# Side-Chain Changes in a Nanobody Facing an Anti-Anti-Sigma Factor

## The covered surface

The binder, a nanobody, covers a mostly helical surface on the anti-anti-sigma factor from Asanoa ferruginea. That surface is largely greasy, with charged residues toward one side. No binding experiment stands behind this report: the structures and the effects on binding are all model predictions.

Target sequence: MAYAAGGNGRISISGDLGASSHLSIAVHRGPSTARVVAIGEVDTNSAEQLGAAVSGVLGGPPTALTIDVAGVTFLDTAGIFVLVRAHIFATDQGSTATVVNCQPPVRRVLEIAGIFLLLTDQ

Starting nanobody sequence: QVQLQESGGGLVQPGGSLRLSCAASGSGFSISILGWYRQPPGKQREWVATILSNGSTGYADSVKGRFAISRDNAKNTVYLQMNDLKPEDTAVYYCNALVGKRNSWGQGTQVTVSS

Computed backbone of the complex, before any changes:
Amino acid sequence: MAYAAGGNGRISISGDLGASSHLSIAVHRGPSTARVVAIGEVDTNSAEQLGAAVSGVLGGPPTALTIDVAGVTFLDTAGIFVLVRAHIFATDQGSTATVVNCQPPVRRVLEIAGIFLLLTDQ
Amino acid sequence: QVQLQESGGGLVQPGGSLRLSCAASGSGFSISILGWYRQPPGKQREWVATILSNGSTGYADSVKGRFAISRDNAKNTVYLQMNDLKPEDTAVYYCNALVGKRNSWGQGTQVTVSS
Repeated sequence: MAYAAGGNGRISISGDLGASSHLSIAVHRGPSTARVVAIGEVDTNSAEQLGAAVSGVLGGPPTALTIDVAGVTFLDTAGIFVLVRAHIFATDQGSTATVVNCQPPVRRVLEIAGIFLLLTDQ
Repeated sequence: QVQLQESGGGLVQPGGSLRLSCAASGSGFSISILGWYRQPPGKQREWVATILSNGSTGYADSVKGRFAISRDNAKNTVYLQMNDLKPEDTAVYYCNALVGKRNSWGQGTQVTVSS
């Protein structure tokens, strides 16, 4: 068997196993509003990327932030806590952070955690 | 309206332990999210730990493995067990509660880790 790369365990020849970012983020800013658009999966490996984008928006003047998750296909506990912290930080700063466009998998995760209505302002 | 009162802070040597408590009181409330934040001297308030109503917990990287958040629903109390304390843990610790859409904070309790 010339192909024994599996003997290296989880380390791959290509490095794909070490590359964990599968989340794209776009930030659109107005004078008192902003939209953070997330596309992909929000998990342990990507959640802080979302957190950094949100913090960057909320660190300034009071802002009505929309977190658009129409393109988010997966959300784990790391993602939940990033969204929770975003909400708390925004409220403390006199801003808002509202999650919009939840697809069914994300909605279910937030409902099970008991925070869907809170985060989506419903 | 929810009122939050922290207790359990104090002076402790490096490597020591403290347990913070935060009692929630008021009428007609259901607390969805409880947490702890801290403000080190000269720094902004930073997240420490959060516990959701379903029991899920999250921690800042700097305290993982040393701090444990828990809640006692019968007493409407959240706890922060702090072990292996370091000088960098010196801060005013604040309890936070999210009740509906309202964000409530306690007055804070001082934790000082110093030899």

Residues are numbered sequentially along each chain, not by an antibody scheme. On the target, Ile80, Phe81, Val84, Ile88, Ile115 and Leu118 supply most of the nonpolar surface, while His87, Asp92 and Asp121 offer polar or charged partners. In the starting binder, Ile33 in CDR1 meets target Val84 and Ile115, and Thr50 and Leu52 in CDR2 rest against target Phe81. In CDR3, Leu98 sits among target His87, Ile88 and Leu118, and Lys101 forms a salt bridge with target Asp121. Framework residue Trp105 hydrogen-bonds to target Asp92. This design is the first reference; a mutant replaces it only when predicted to bind better.

## Leu98His

This mutant changes one CDR3 residue. In the reference, binder Leu98 lies against target His87, Ile88 and Leu118.

The Leu98His change is predicted to hurt binding badly, and the reference stays. The modelled histidine keeps all three neighbors and adds a hydrogen bond to target His87. A likely reason for the loss is polarity: histidine is less at ease than leucine beside isoleucine and leucine.

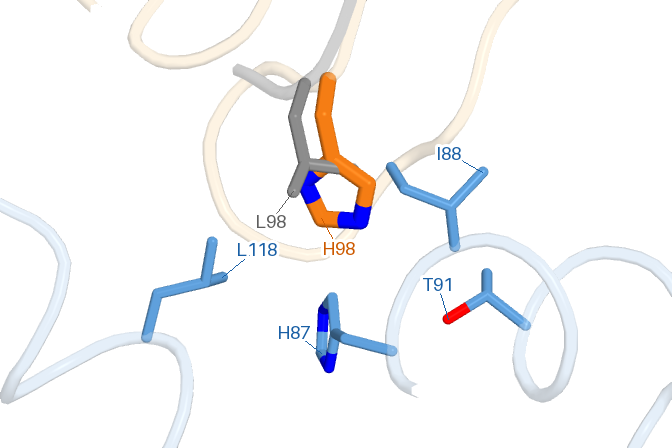
Binder Leu98His, with the old side chain in gray, the new one in orange and target residues His87, Ile88, Thr91 and Leu118 in blue. Here and below, any dashes link polar atoms that lie close in one sampled model; the text counts only contacts that most of the models share.

## Leu52Glu and Leu98Pro

Two leucines change together. Binder Leu52, in CDR2, rests on target Phe81; binder Leu98 has the CDR3 contacts described above.

The binder with Leu52Glu and Leu98Pro should bind the target far less avidly than the reference, which is retained. The model cannot place this mutant reliably, so its new contacts are unknown. Glutamate would probably bring an unwelcome charge to greasy Phe81, but the two changes cannot be separated.

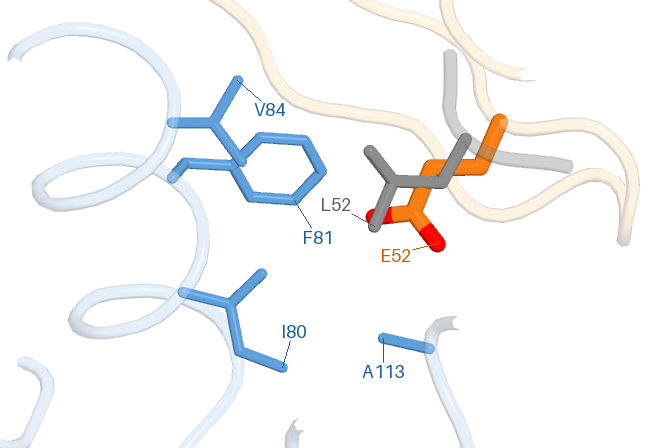
Binder Leu52Glu, laid onto the earlier design's pose, near target Ile80, Phe81, Val84 and Ala113.

## Asn54Met and Gly58Met

Both changes fall in CDR2 and introduce methionine. Binder Asn54 makes slight contact with target Ile112 and Ala113, and binder Gly58 just reaches target Phe81.

Asn54Met with Gly58Met on the binder: predicted binding is far down against the reference, which remains in place. No dependable placement emerges for either methionine. Added bulk, especially at the glycine, may be hard to accommodate, though the pair does not show which change matters.

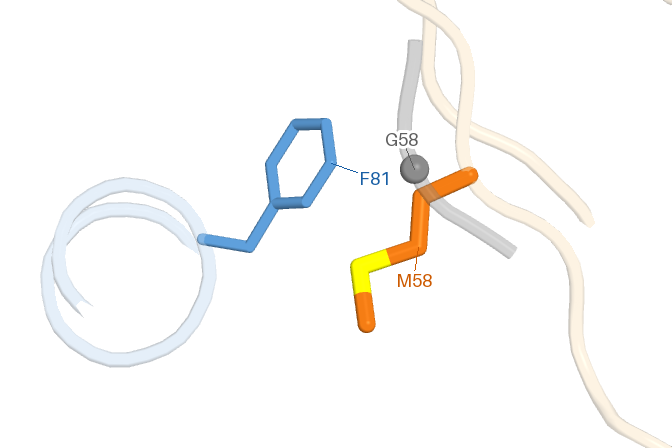
Binder Gly58Met beside target Phe81.

## Ser53Asn and Asn103Phe

This mutant pairs a CDR2 change with one in CDR3. Binder Ser53 lightly contacts target Ala113, while binder Asn103 sits against target Thr91.

The Ser53Asn and Asn103Phe changes together are predicted to hurt binding severely; neither is kept. The mutant's contacts cannot be read with confidence. Phenylalanine is larger than asparagine and lacks its hydrogen-bonding side chain, which may suit the polar neighborhood poorly, but Ser53Asn could also contribute.

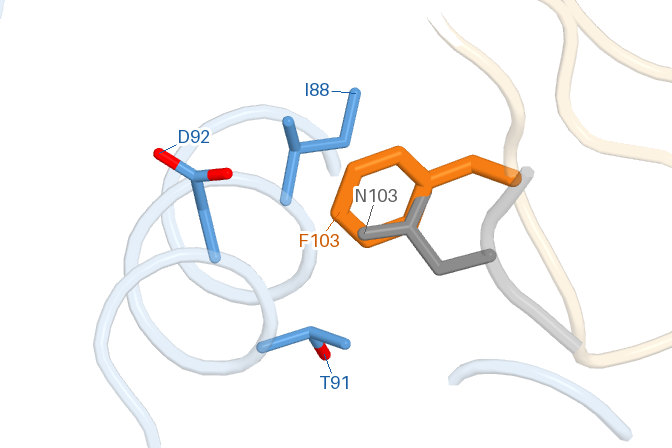
Binder Asn103Phe near target Ile88, Thr91 and Asp92.

## Asn54Leu

Here binder Asn54 changes alone. Its contact with target Ile112 and Ala113 is slight in the reference.

The binder with Asn54Leu should bind the target more avidly than the reference, by the model's estimate, and so becomes the new reference. Leu54 still makes only light contact, now with target Gly114 as well as Ile112 and Ala113. Elsewhere, binder Trp47 gains contact with target Phe81 and binder Trp105 loses its contact with target Ile88. These modest shifts do not fully explain the gain.

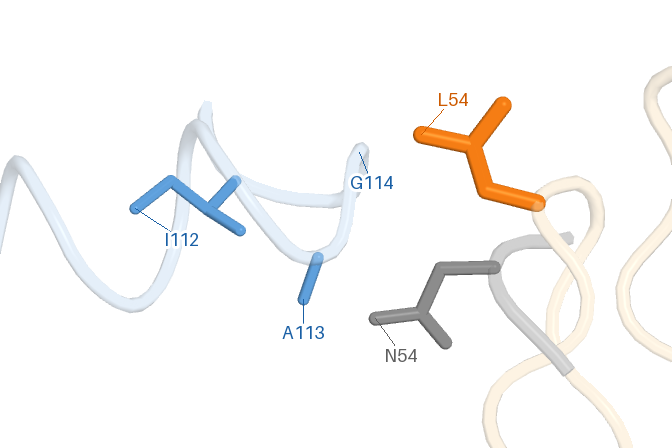
Binder Asn54Leu near target Ile112, Ala113 and Gly114.

## Gly58Ser and Lys101Leu

With Leu54 in place, two other positions change. Binder Gly58 grazes target Phe81, and binder Lys101 holds its salt bridge with target Asp121.

Gly58Ser with Lys101Leu on the binder: predicted binding is far down against the reference, which is unchanged. The mutant has no trustworthy placement. Leucine carries no charge and cannot form the salt bridge, a plausible part of the loss, but the serine's share is unknown.

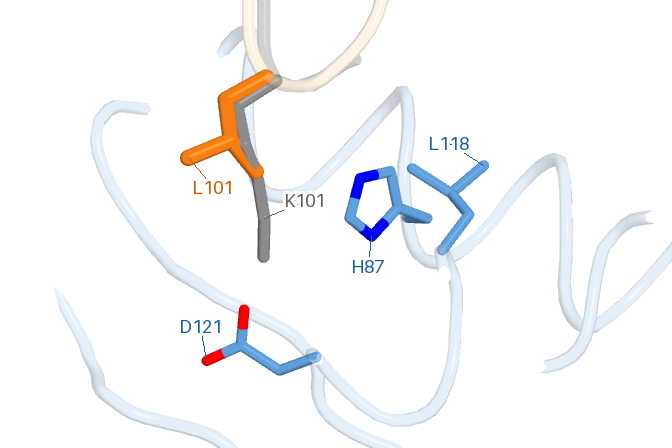
Binder Lys101Leu, laid onto the earlier design's pose, near target His87, Leu118 and Asp121.

## Ile33Glu and Lys101His

This mutant changes CDR1 and CDR3. Binder Ile33 now lies against target Val84, and binder Lys101 again pairs with target Asp121.

The Ile33Glu and Lys101His changes together are predicted to be roughly neutral for binding, and the reference stays. Glu33 has only faint contact with target Ile115 and Leu118. His101 gives up the salt bridge but hydrogen-bonds to target His87 and rests against it and Leu118. These new contacts may offset what is lost.

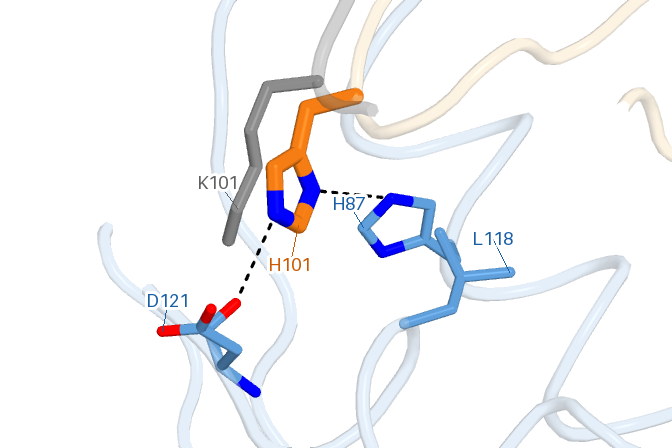
Binder Lys101His near target His87, Leu118 and Asp121.

## Leu54Ile

The earlier CDR2 change is revisited alone. Binder Leu54 lightly contacts target Ile112, Ala113 and Gly114.

The binder with Leu54Ile should bind the target about as avidly as the reference, according to the model, so Leu54 is retained. Ile54 settles against target Ala113. Leucine and isoleucine are similar in size and both nonpolar, which probably explains the small difference.

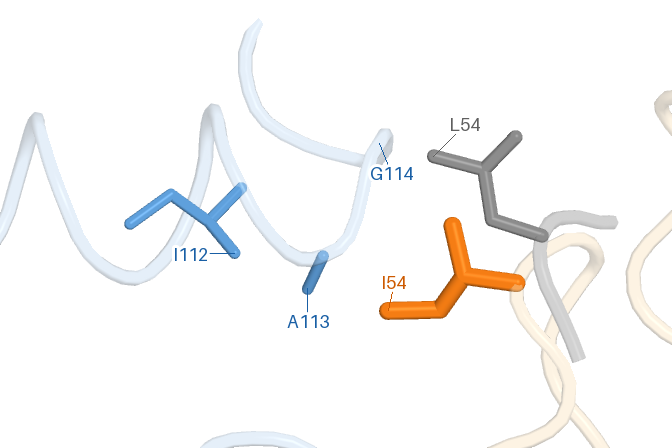
Binder Leu54Ile near target Ile112, Ala113 and Gly114.

## Thr50Trp and Leu98Glu

Binder Thr50, in CDR2, sits on target Phe81. Binder Leu98 now contacts target His87 and Leu118. Both change here.

Thr50Trp with Leu98Glu on the binder: predicted binding is far down against the reference, which is kept. Neither new side chain is placed with confidence. Glutamate's charge is likely a poor match for target Leu118, while tryptophan brings much more bulk; their effects remain entangled.

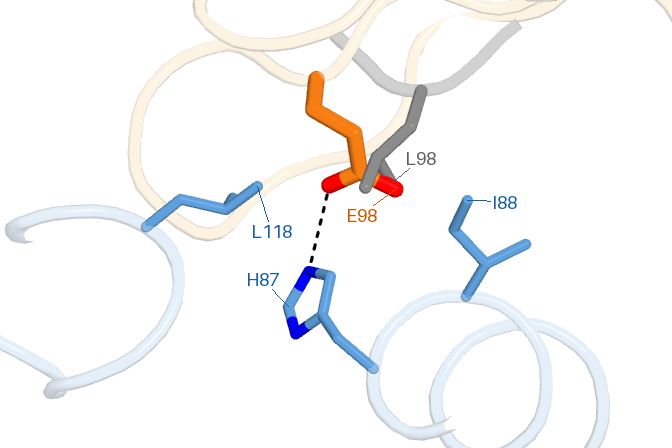
Binder Leu98Glu near target His87, Ile88 and Leu118.

## Ser56Leu and Lys101Arg

Binder Ser56, in CDR2, slightly contacts target Phe81. Binder Lys101 has its usual salt bridge with target Asp121.

The Ser56Leu and Lys101Arg changes together are predicted to help binding, and both enter the new reference. Leu56 now nestles against target Ile80 and Phe81, while Arg101 preserves the salt bridge. Greater nonpolar contact at position 56 is a plausible source of the gain, though this mutant alone cannot assign it.

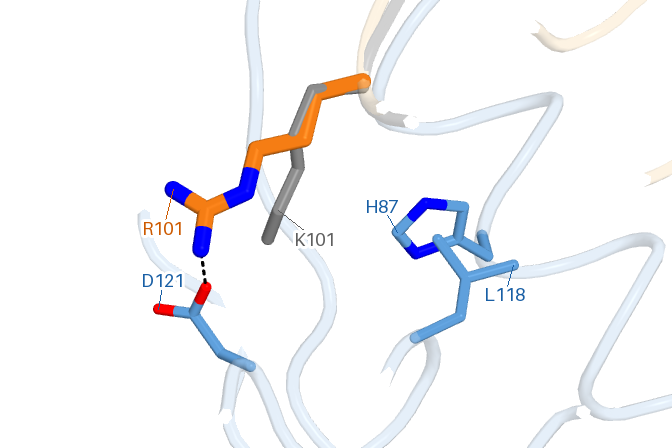
Binder Lys101Arg near target His87, Leu118 and Asp121.

## Gly58Tyr and Asn96Trp

Two aromatic residues enter together. Binder Gly58 lightly meets target Phe81, and binder Asn96, in CDR3, lightly meets target Ile88.

The binder with Gly58Tyr and Asn96Trp should bind the target far less avidly than the reference, which stands. The model offers no reliable contacts for either aromatic. Both are much larger than the residues they replace, so crowding is possible, at one position or both.

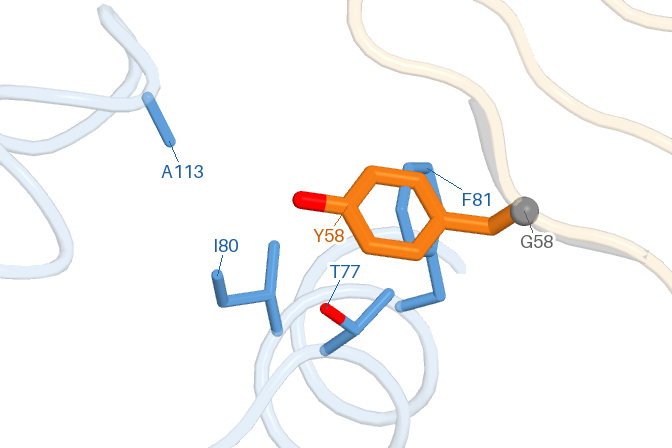
Binder Gly58Tyr, laid onto the earlier design's pose, near target Thr77, Ile80, Phe81 and Ala113.

## Leu52Gly and Gly100Ser

Binder Leu52 now reaches target Phe81, Val84 and Ile115. Binder Gly100, in CDR3, has slight contact with target Leu118.

Leu52Gly with Gly100Ser on the binder: predicted binding is far down against the reference, which does not change. The mutant cannot be positioned dependably. Glycine has no side chain to fill leucine's place among the nonpolar target residues, a likely cost, but Gly100Ser may also matter.

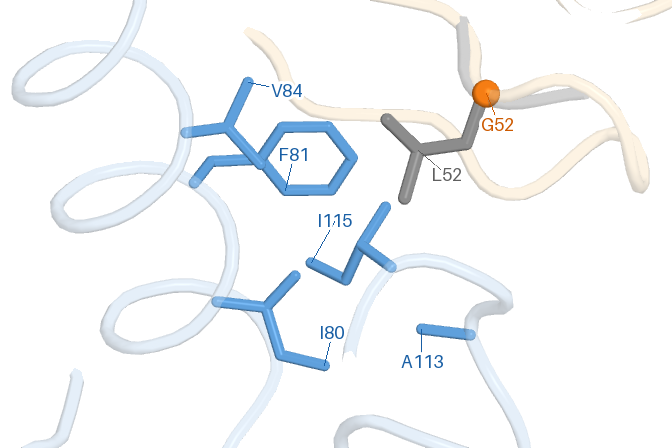
Binder Leu52Gly, laid onto the earlier design's pose, near target Ile80, Phe81, Val84, Ala113 and Ile115.

## Asn96Gln and Val99Leu

Both changes are in CDR3. Binder Asn96 brushes target Ile88, while binder Val99 has no lasting contact with the target.

The Asn96Gln and Val99Leu changes together are predicted to help binding, and both join the reference. Gln96 rests more firmly on target Ile88, as its longer side chain may allow. Leu99, like Val99, has no lasting target contact, yet its contribution cannot be excluded.

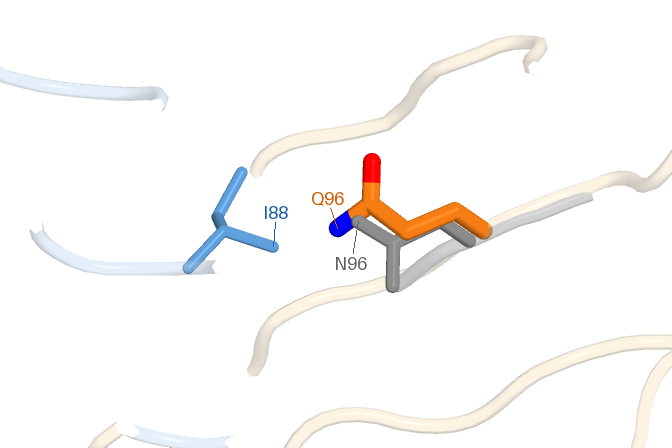
Binder Asn96Gln near target Ile88.

## Leu52Phe and Thr57Ile

Two CDR2 residues change. Binder Leu52 contacts target Phe81, Val84 and Ile115; binder Thr57 lightly contacts target Thr77 and Phe81.

The binder with Leu52Phe and Thr57Ile should bind the target far less avidly than the reference, by prediction, and neither change is kept. Phe52 meets target Ile80, Phe81, Ala113 and Ile115 but loses Val84. Ile57 keeps only a slight touch on Phe81, and binder Leu98 gains contact with target Leu118. These contacts do not explain so large a loss.

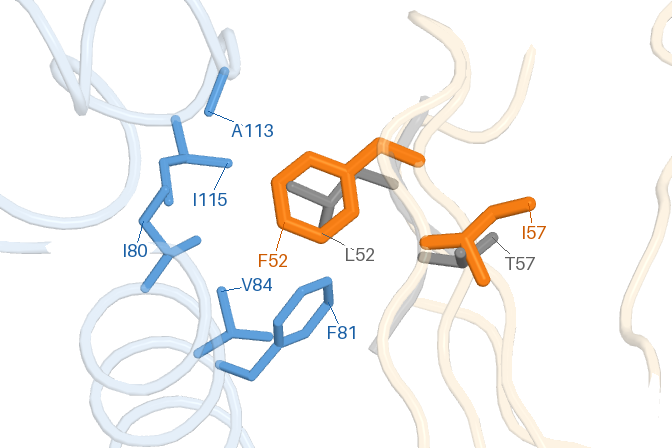
Binder Leu52Phe and Thr57Ile near target Ile80, Phe81, Val84, Ala113 and Ile115.

## Arg101Lys

This single change restores the original residue at a CDR3 position. Binder Arg101 forms a salt bridge with target Asp121.

Arg101Lys on the binder: predicted binding is about flat against the reference, which keeps arginine. Lys101 makes the same salt bridge. Both side chains are positively charged, which probably makes them interchangeable here.

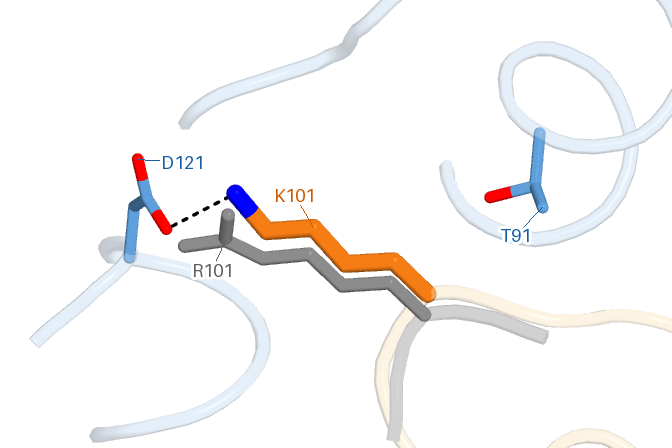
Binder Arg101Lys near target Thr91 and Asp121.

## Leu54Ser

Position 54 changes alone once more. Binder Leu54 now rests against target Gly114.

The Leu54Ser change is predicted to be about neutral for binding, so leucine stays. Ser54 hydrogen-bonds to the backbone of target Ala113, which may compensate for the lost nonpolar contact.

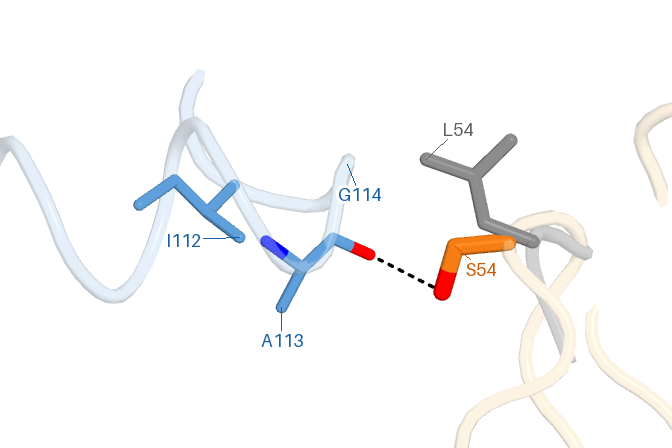
Binder Leu54Ser near target Ile112, Ala113 and Gly114.

## The resulting design

The last reference is the best design overall, predicted to bind far better than the start. It carries Asn54Leu, Ser56Leu, Asn96Gln, Val99Leu and Lys101Arg.

Final nanobody sequence: QVQLQESGGGLVQPGGSLRLSCAASGSGFSISILGWYRQPPGKQREWVATILSLGLTGYADSVKGRFAISRDNAKNTVYLQMNDLKPEDTAVYYCQALLGRRNSWGQGTQVTVSS

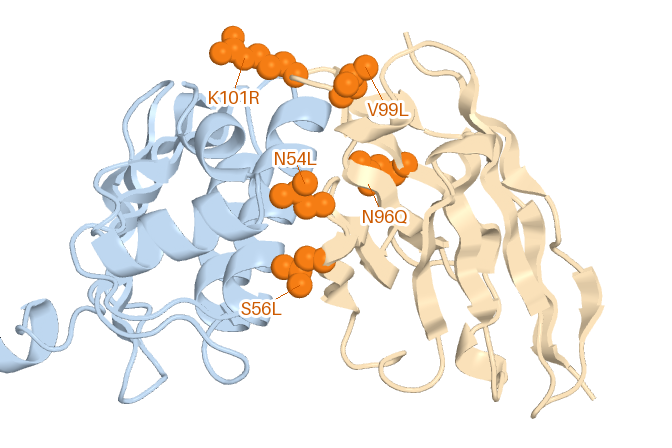
The whole final complex, with the target in pale blue, the binder in pale orange and the side chains that differ from the start as orange spheres.

## What this target wants from a binder

The predictions favor a nonpolar CDR2 against target Ile80, Phe81, Val84 and Ile115. Leucine at binder position 52 is the safest choice: glutamate, glycine and phenylalanine all accompany large predicted losses, though always with a second change. Leucine at 56 looks useful. It arrived with Lys101Arg, but the later near-equivalence of arginine and lysine suggests that Leu56 supplied much of that gain.

Position 54 is more tolerant. Leucine improves on asparagine, yet isoleucine and serine come out about level with leucine, so a greasy side chain is not essential there. Glycine at 58 is best left alone, since methionine, serine and tyrosine all appear in much weaker mutants, each with a partner change.

In CDR3, leucine at 98 has the clearest support: histidine alone is predicted to be very costly, and the proline and glutamate mutants also fare badly. Position 101 suits a positive charge facing target Asp121, with lysine or arginine serving equally. The histidine mutant, made alongside Ile33Glu, warns against calling that salt bridge indispensable. Glutamine at 96 is favored over asparagine, with Val99Leu sharing the credit, while tryptophan there is doubtful. Asn103, which hydrogen-bonds to target Asp92 in the final model, is better not exchanged for phenylalanine.

The main things to avoid are charge or polarity at 98, loss of leucine at 52, and added bulk at 58.